# A nanobody against a bacterial low molecular weight phosphatase

The starting design was a 123-residue nanobody directed at a putative low molecular weight protein-tyrosine-phosphatase from bacteria.

Starting design: EVQLLESGGGEVQPGGSLRLSCAASGFTFSKAYMSWYRQAPGKQREWVSTINPDGITNYAESVKGRFTISRDNAKNTLYLQMSSLRAEDTAVYYCATELLPYEGGDLYLYDYWGQGTLVTVKP

Target: MKKILFVCLGNICRSPAAEGVFKAKLTEQGLESDYVVDSAGTSGWHIGERADGRMIKSAAQRNYDLQSRSRKVLDSDFDEFELIIAMDRSNVRNLQKMGGGRKHRANCFLMTDFCQKYKGVEEVPDPYYDGEEGFSHVLDLLEDACDELIKRLEAKEL

In silico complex, binder last:
Amino acid sequence: MKKILFVCLGNICRSPAAEGVFKAKLTEQGLESDYVVDSAGTSGWHIGERADGRMIKSAAQRNYDLQSRSRKVLDSDFDEFELIIAMDRSNVRNLQKMGGGRKHRANCFLMTDFCQKYKGVEEVPDPYYDGEEGFSHVLDLLEDACDELIKRLEAKEL
Amino acid sequence: EVQLLESGGGEVQPGGSLRLSCAASGFTFSKAYMSWYRQAPGKQREWVSTINPDGITNYAESVKGRFTISRDNAKNTLYLQMSSLRAEDTAVYYCATELLPYEGGDLYLYDYWGQGTLVTVKP
Repeated sequence: MKKILFVCLGNICRSPAAEGVFKAKLTEQGLESDYVVDSAGTSGWHIGERADGRMIKSAAQRNYDLQSRSRKVLDSDFDEFELIIAMDRSNVRNLQKMGGGRKHRANCFLMTDFCQKYKGVEEVPDPYYDGEEGFSHVLDLLEDACDELIKRLEAKEL
Repeated sequence: EVQLLESGGGEVQPGGSLRLSCAASGFTFSKAYMSWYRQAPGKQREWVSTINPDGITNYAESVKGRFTISRDNAKNTLYLQMSSLRAEDTAVYYCATELLPYEGGDLYLYDYWGQGTLVTVKP
């Protein structure tokens, strides 16, 4: 059983979408029972909220059903999850502050490290203040990265 | 310097009410998300409620309908009105905020916590 946590700032746009995309791709491959997939935010600003309505709408157009409720990253997440996947460098820095003072199980990666089609893109940008194209671009990046992420996880290369 | 100072804790009978206050200074209070957390003996700190700059609120399921978060931006004060208190509400209650001060060209999230105020609901 592999445990994967997707993280962004608020857990209402990028990380719920990453969770939704990853879960959908696992289901398509018959792998959903081999994984525990969750998402969380480095901030607690939106705890209890569903994903942003614009992200839900964009995801639904691609048949992704985003059901998560925002939560803040917990200290216990660093021991519970094998991989923590951050959306941008600010997320990585905050995760290091939260968990970096002790030994733990989790390895932290940047989501775009797995992109194959979008190799020049270094971060999954925060679409919160963007138009509809920003949310679609986030999904393009996540689909690209999730394909490679699953491939490497199934090959035991992580 | 960011400071958060909670007050209003004490002992109360089951079913009783208390109002907690948090005096805030050192940041632009009216633009901040403000939260209450609590920590019972032997348990992890848990989120209770958040109010955003526009006054929109959210609550943990365990306190919905019994607790009301509010803010007074003129007084830089956060409140938690607690009603129908139960033994499981016994905890140290913390005022908290998360700020993104602009330093070094990177956004870095900082957590600030008060020292807490004890609420004890008698058996």

All structures and binding outcomes here were computed, and none was measured. Numbering is sequential along each chain, not by an antibody scheme.

CDR3 made most of the contacts. Its Glu98 and Asp111 paired with target Lys72, while residues 106 to 109 lay along the target helix bearing Ser90, Arg93, Asn94 and Lys97. Binder Tyr33, Trp47 and Asn58 met the target loop around Trp45 and Ile47. Each step made one change to the parent sequence, the best design up to that point.

## Step 1: E98H

Besides pairing with target Lys72, binder Glu98 rested against Ser43 and Trp45 and hydrogen-bonded to the Gly44 backbone. With E98H, predicted binding went down sharply. The variant could not be placed reliably, probably because a mostly neutral ring cannot replace a carboxylate's charge and hydrogen bonds.

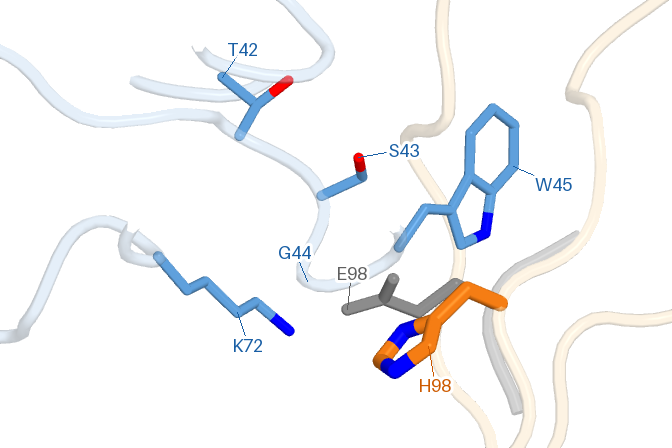
E98H overlaid on the parent pose, with the old side chain gray, the new one orange, and target Thr42 to Trp45 and Lys72 blue. Here and below, any dashes link polar atoms that lie close in one sampled model; the text follows the consensus of the predictions, so the two can differ.

## Step 2: Y33W

Y33W enlarged a CDR1 residue that lay against target Trp45 and His46. What followed was impaired binding in the prediction. No dependable pose emerged, and the indole may have been too bulky beside this loop.

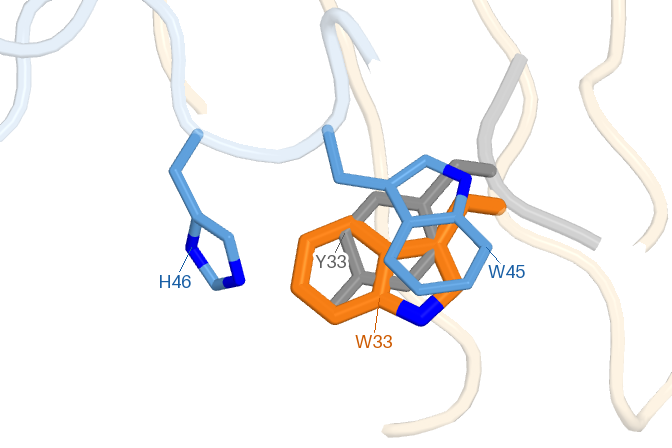
Y33W beside target Trp45 and His46.

## Step 3: L109F

Binder Leu109 touched target Leu9, Thr42 and Ser43, and its backbone hydrogen-bonded to Asn94 and Lys97. Against the parent sequence, L109F was predicted to give a better binder, and it was carried forward.

Phe109 kept the Leu9, Ser43 and Asn94 contacts. Binder Tyr33 gained packing and a hydrogen bond with target Gly44, and binder Tyr37 reached target Leu74, although binder Leu100 left target Trp45. The ring plausibly filled its site better and shifted how the nanobody sat.

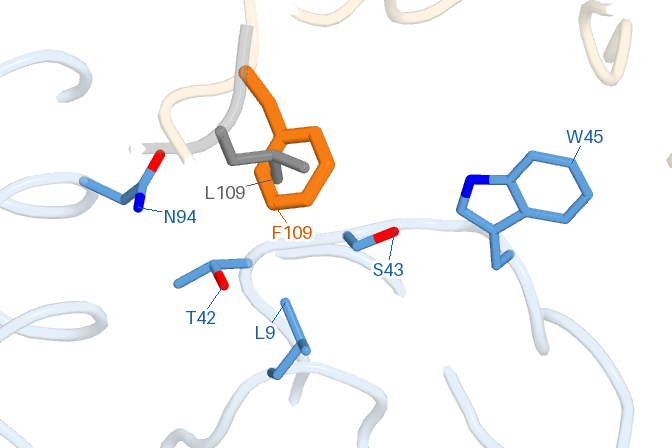
L109F among target Leu9, Thr42, Ser43, Trp45 and Asn94.

## Step 4: F109Q

F109Q put a polar amide in place of the ring resting on target Leu9 and Ser43. Modelled binding went down. Gln109 hydrogen-bonded to the target Thr42 backbone but gave up both of those contacts. Binder Leu107 also lost a backbone hydrogen bond to target Asn94, and binder Tyr108 came away from target Lys97. Polar contacts apparently could not repay the lost packing.

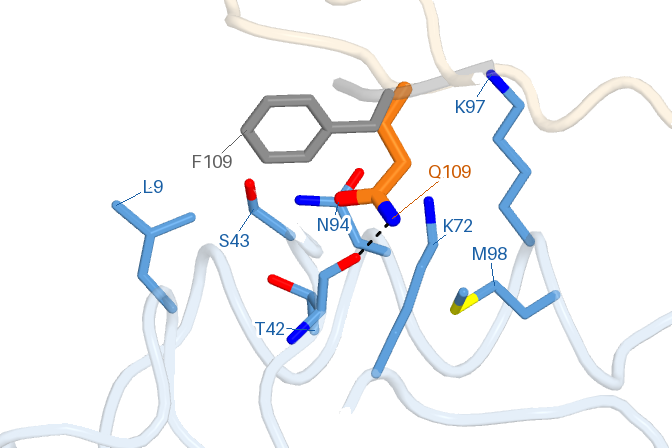
F109Q with nearby target residues, including Leu9, Thr42, Ser43, Asn94 and Lys97.

## Step 5: K31D

K31D reversed the charge of a CDR1 residue that only grazed target Trp45. Predicted binding was enhanced, and the change joined the parent sequence. Asp31 was just as peripheral, so the contacts did not explain the gain, though longer-range electrostatics may have contributed.

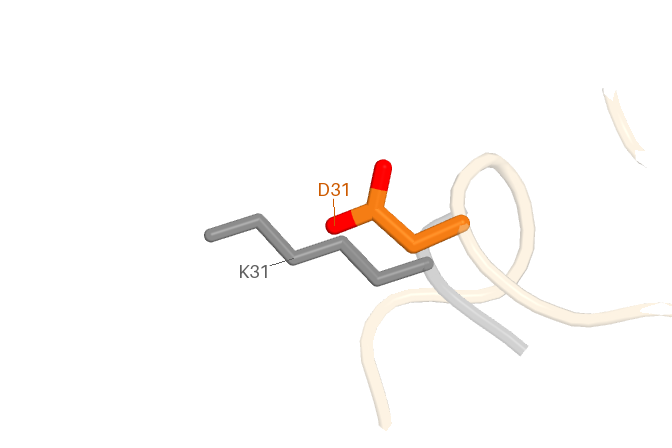
K31D, with no target residue close enough to draw.

## Step 6: N58Y

In the parent sequence, Asn58 of CDR2 sat against target Gly48. N58Y was predicted to leave a far poorer binder. The model found no convincing placement, perhaps because such a close approach to the target backbone left no room for a ring.

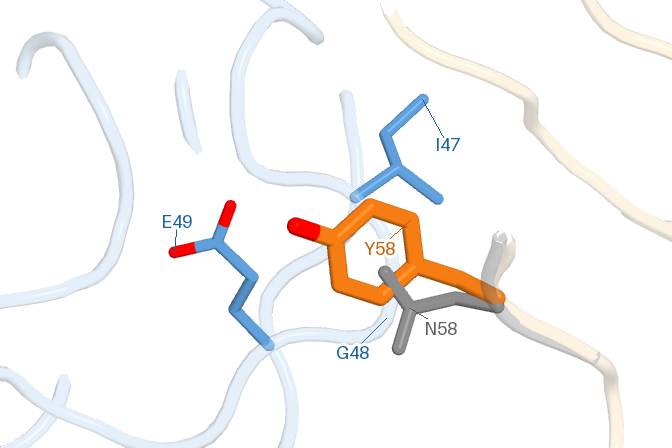
N58Y overlaid on the parent pose beside target Ile47, Gly48 and Glu49.

## Step 7: F109P

Binder Phe109 contacted target Leu9 and Ser43 and made a backbone hydrogen bond to Asn94. With F109P, computed binding fell steeply. Pro109 merely leaned on Asn94. Proline lacks both the aromatic ring and a backbone NH, and it may also have distorted CDR3.

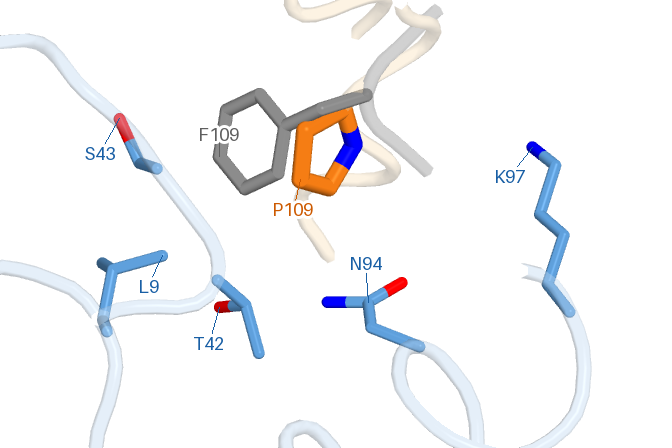
F109P among target Leu9, Thr42, Ser43, Asn94 and Lys97.

## Step 8: Y110Q

Y110Q removed a CDR3 ring that lay against target Lys97. The predicted result was weaker binding. Gln110 hydrogen-bonded to that lysine instead, which suggested that covering its aliphatic stem was worth more than a polar link competing with water.

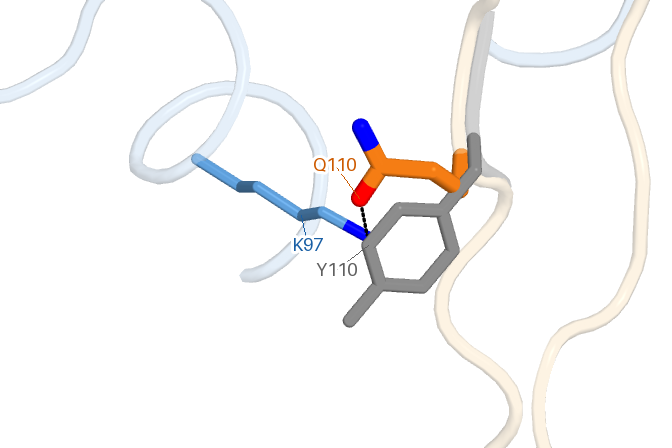
Y110Q beside target Lys97.

## Step 9: L107N

Binder Leu107 touched target Leu9 and hydrogen-bonded through its backbone to Asn94. Compared with the parent sequence, L107N was expected to bind less well. Asn107 only brushed Asn94, so the likely cost was losing both interactions with nothing in return.

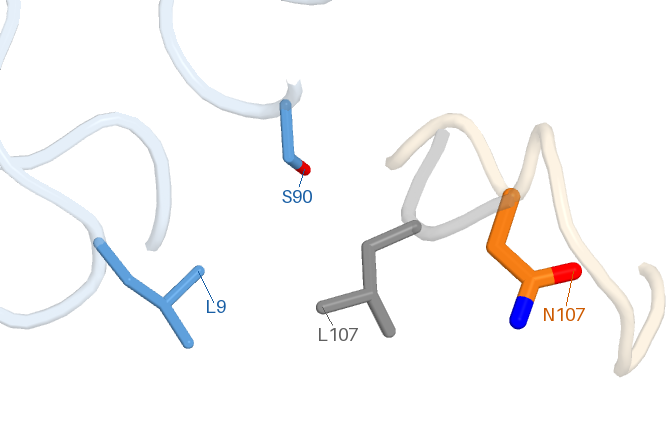
L107N near target Leu9 and Ser90.

## Step 10: L107D

L107D replaced the same leucine, with its contacts to target Leu9 and Asn94, by an acid. Predicted binding stayed about level, and the parent sequence kept leucine. Asp107 formed a hydrogen bond to target Ser90 and a salt bridge with Arg93. These probably supplied the compensation that the similarly sized but neutral asparagine lacked.

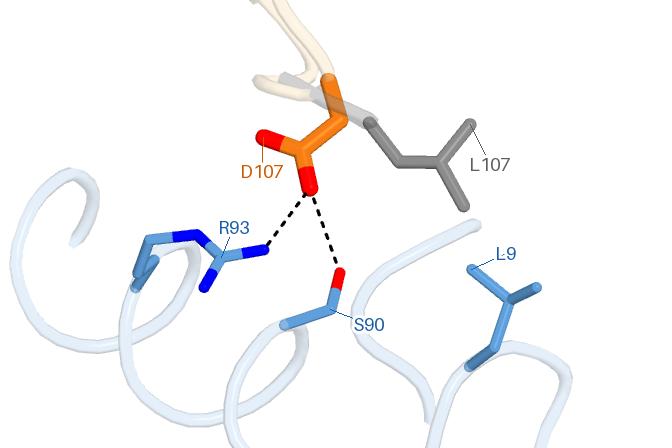
L107D near target Leu9, Ser90 and Arg93.

## Step 11: D106Y

D106Y changed the CDR3 residue that formed a salt bridge with target Arg93. A severe impairment of modelled binding followed. The pose became uncertain, and either the lost charge or the added bulk could have been responsible.

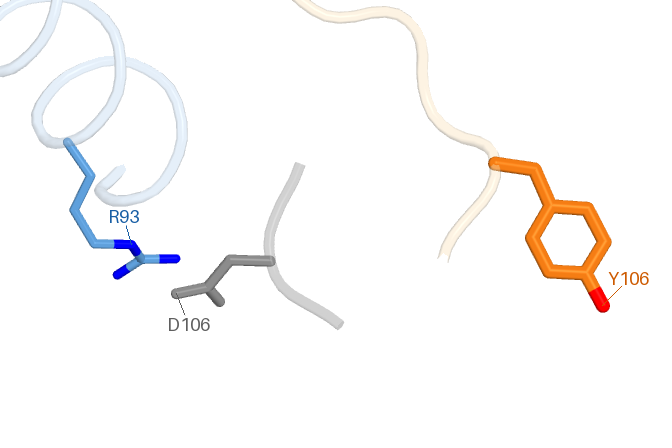
D106Y overlaid on the parent pose beside target Arg93.

## Step 12: P101R

Pro101 of CDR3 had no consistent contact with the target. P101R was predicted to make a far better binder and was carried forward.

Arg101 had no lasting contact either, but binder Tyr108 now reached target Asn94, and binder Phe109 reached target Thr42. The benefit therefore seemed indirect. Releasing proline's backbone constraint may have let CDR3 settle more closely, although an effect of the added charge could not be excluded.

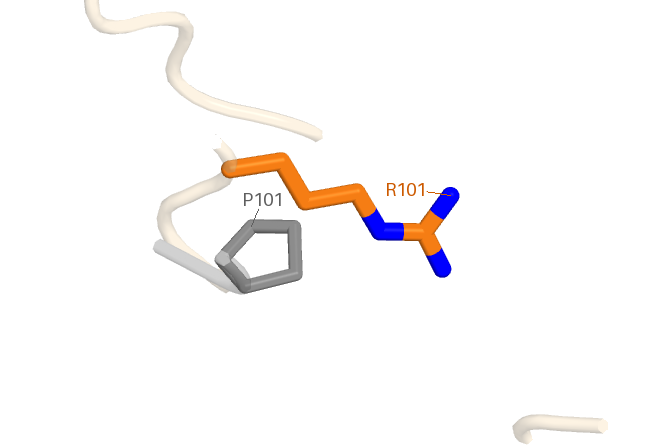
P101R, with no target residue near enough to show.

## Step 13: E98S

Binder Glu98 now hydrogen-bonded to target Ser43 and the Gly44 backbone while pairing with Lys72. With E98S, predicted binding dropped greatly. Ser98 scarcely reached Lys72, and binder Trp113 lost contact with target Leu74. Together with E98H, this suggested that the site needed a negative charge with enough reach.

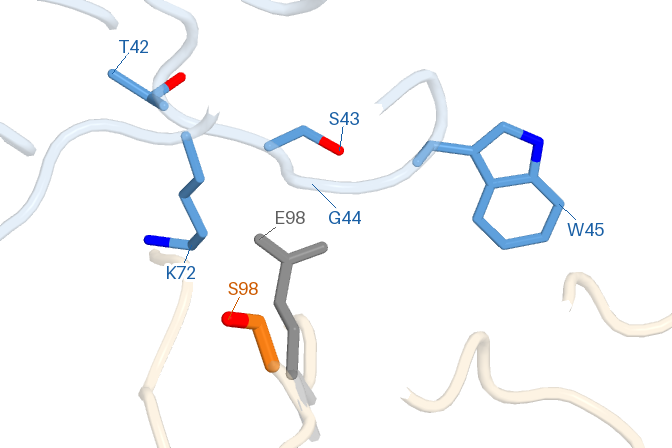
E98S beside target Thr42 to Trp45 and Lys72.

## Step 14: D106E

D106E lengthened the binder acid that lay against target Arg93 and paired with its charge. No net effect on binding was predicted, and aspartate stayed. Glu106 kept both interactions, so charge appeared to matter more than exact length beside the flexible arginine.

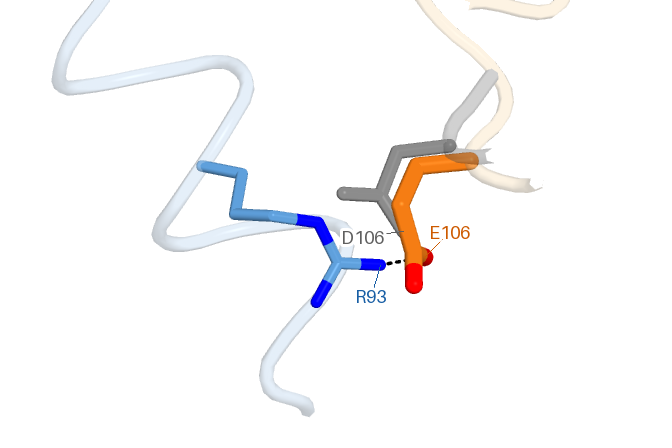
D106E beside target Arg93.

## Step 15: N58D

Binder Asn58 touched target Gly48 and hydrogen-bonded to the Ile47 backbone. Against the parent sequence, N58D was predicted to leave a much poorer binder. No reliable pose was found. Aspartate has nearly the same shape but cannot donate a side-chain hydrogen bond, and nearby target Glu49 may have repelled it.

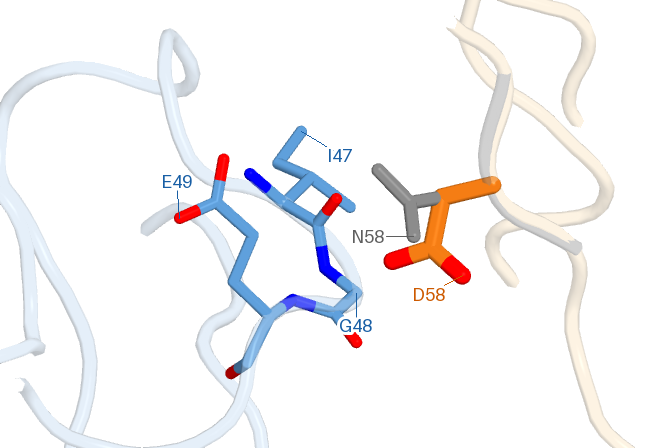
N58D overlaid on the parent pose beside target Ile47, Gly48 and Glu49.

## The final design: K31D, P101R and L109F

The best design carried these three changes. It had a confidently modelled interface and was predicted to bind far better than the start.

Final design: EVQLLESGGGEVQPGGSLRLSCAASGFTFSDAYMSWYRQAPGKQREWVSTINPDGITNYAESVKGRFTISRDNAKNTLYLQMSSLRAEDTAVYYCATELLRYEGGDLYFYDYWGQGTLVTVKP

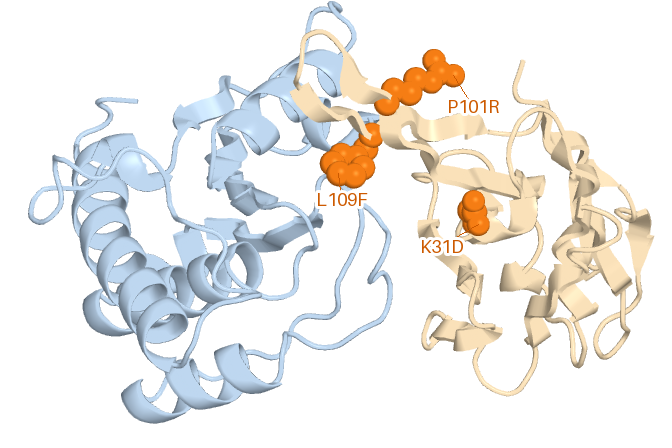
The final complex, with the target pale blue, the binder pale orange, and the K31D, P101R and L109F side chains as orange spheres.

## What this target wants from a binder

The predictions favored a CDR3 that offered acids to the target's basic residues: glutamate at 98 for Lys72 and the Ser43–Gly44 loop, and either aspartate or glutamate at 106 for Arg93. Alongside these, they favored packing by binder Phe109 against target Leu9, Thr42 and Ser43, and by binder Tyr110 against target Lys97. Position 107 accepted either a leucine touching target Leu9 or an aspartate engaging Ser90 and Arg93. Binder Asp31 and Arg101 were preferred despite making little or no contact.

Along the target's Gly44–Gly48 loop, binder Tyr33 and Asn58 fared better than the replacements tried. Binder Tyr108, Asp111 and Pro53, and framework Tyr37, Gln44, Trp47 and Trp113, also contacted the target but were never varied.

The predictions argued most strongly against removing the acid at 98, placing tyrosine at 106, tyrosine or aspartate at 58, or proline at 109. They also disfavored tryptophan at 33 and trading the packing side chains at 107, 109 or 110 for neutral amides.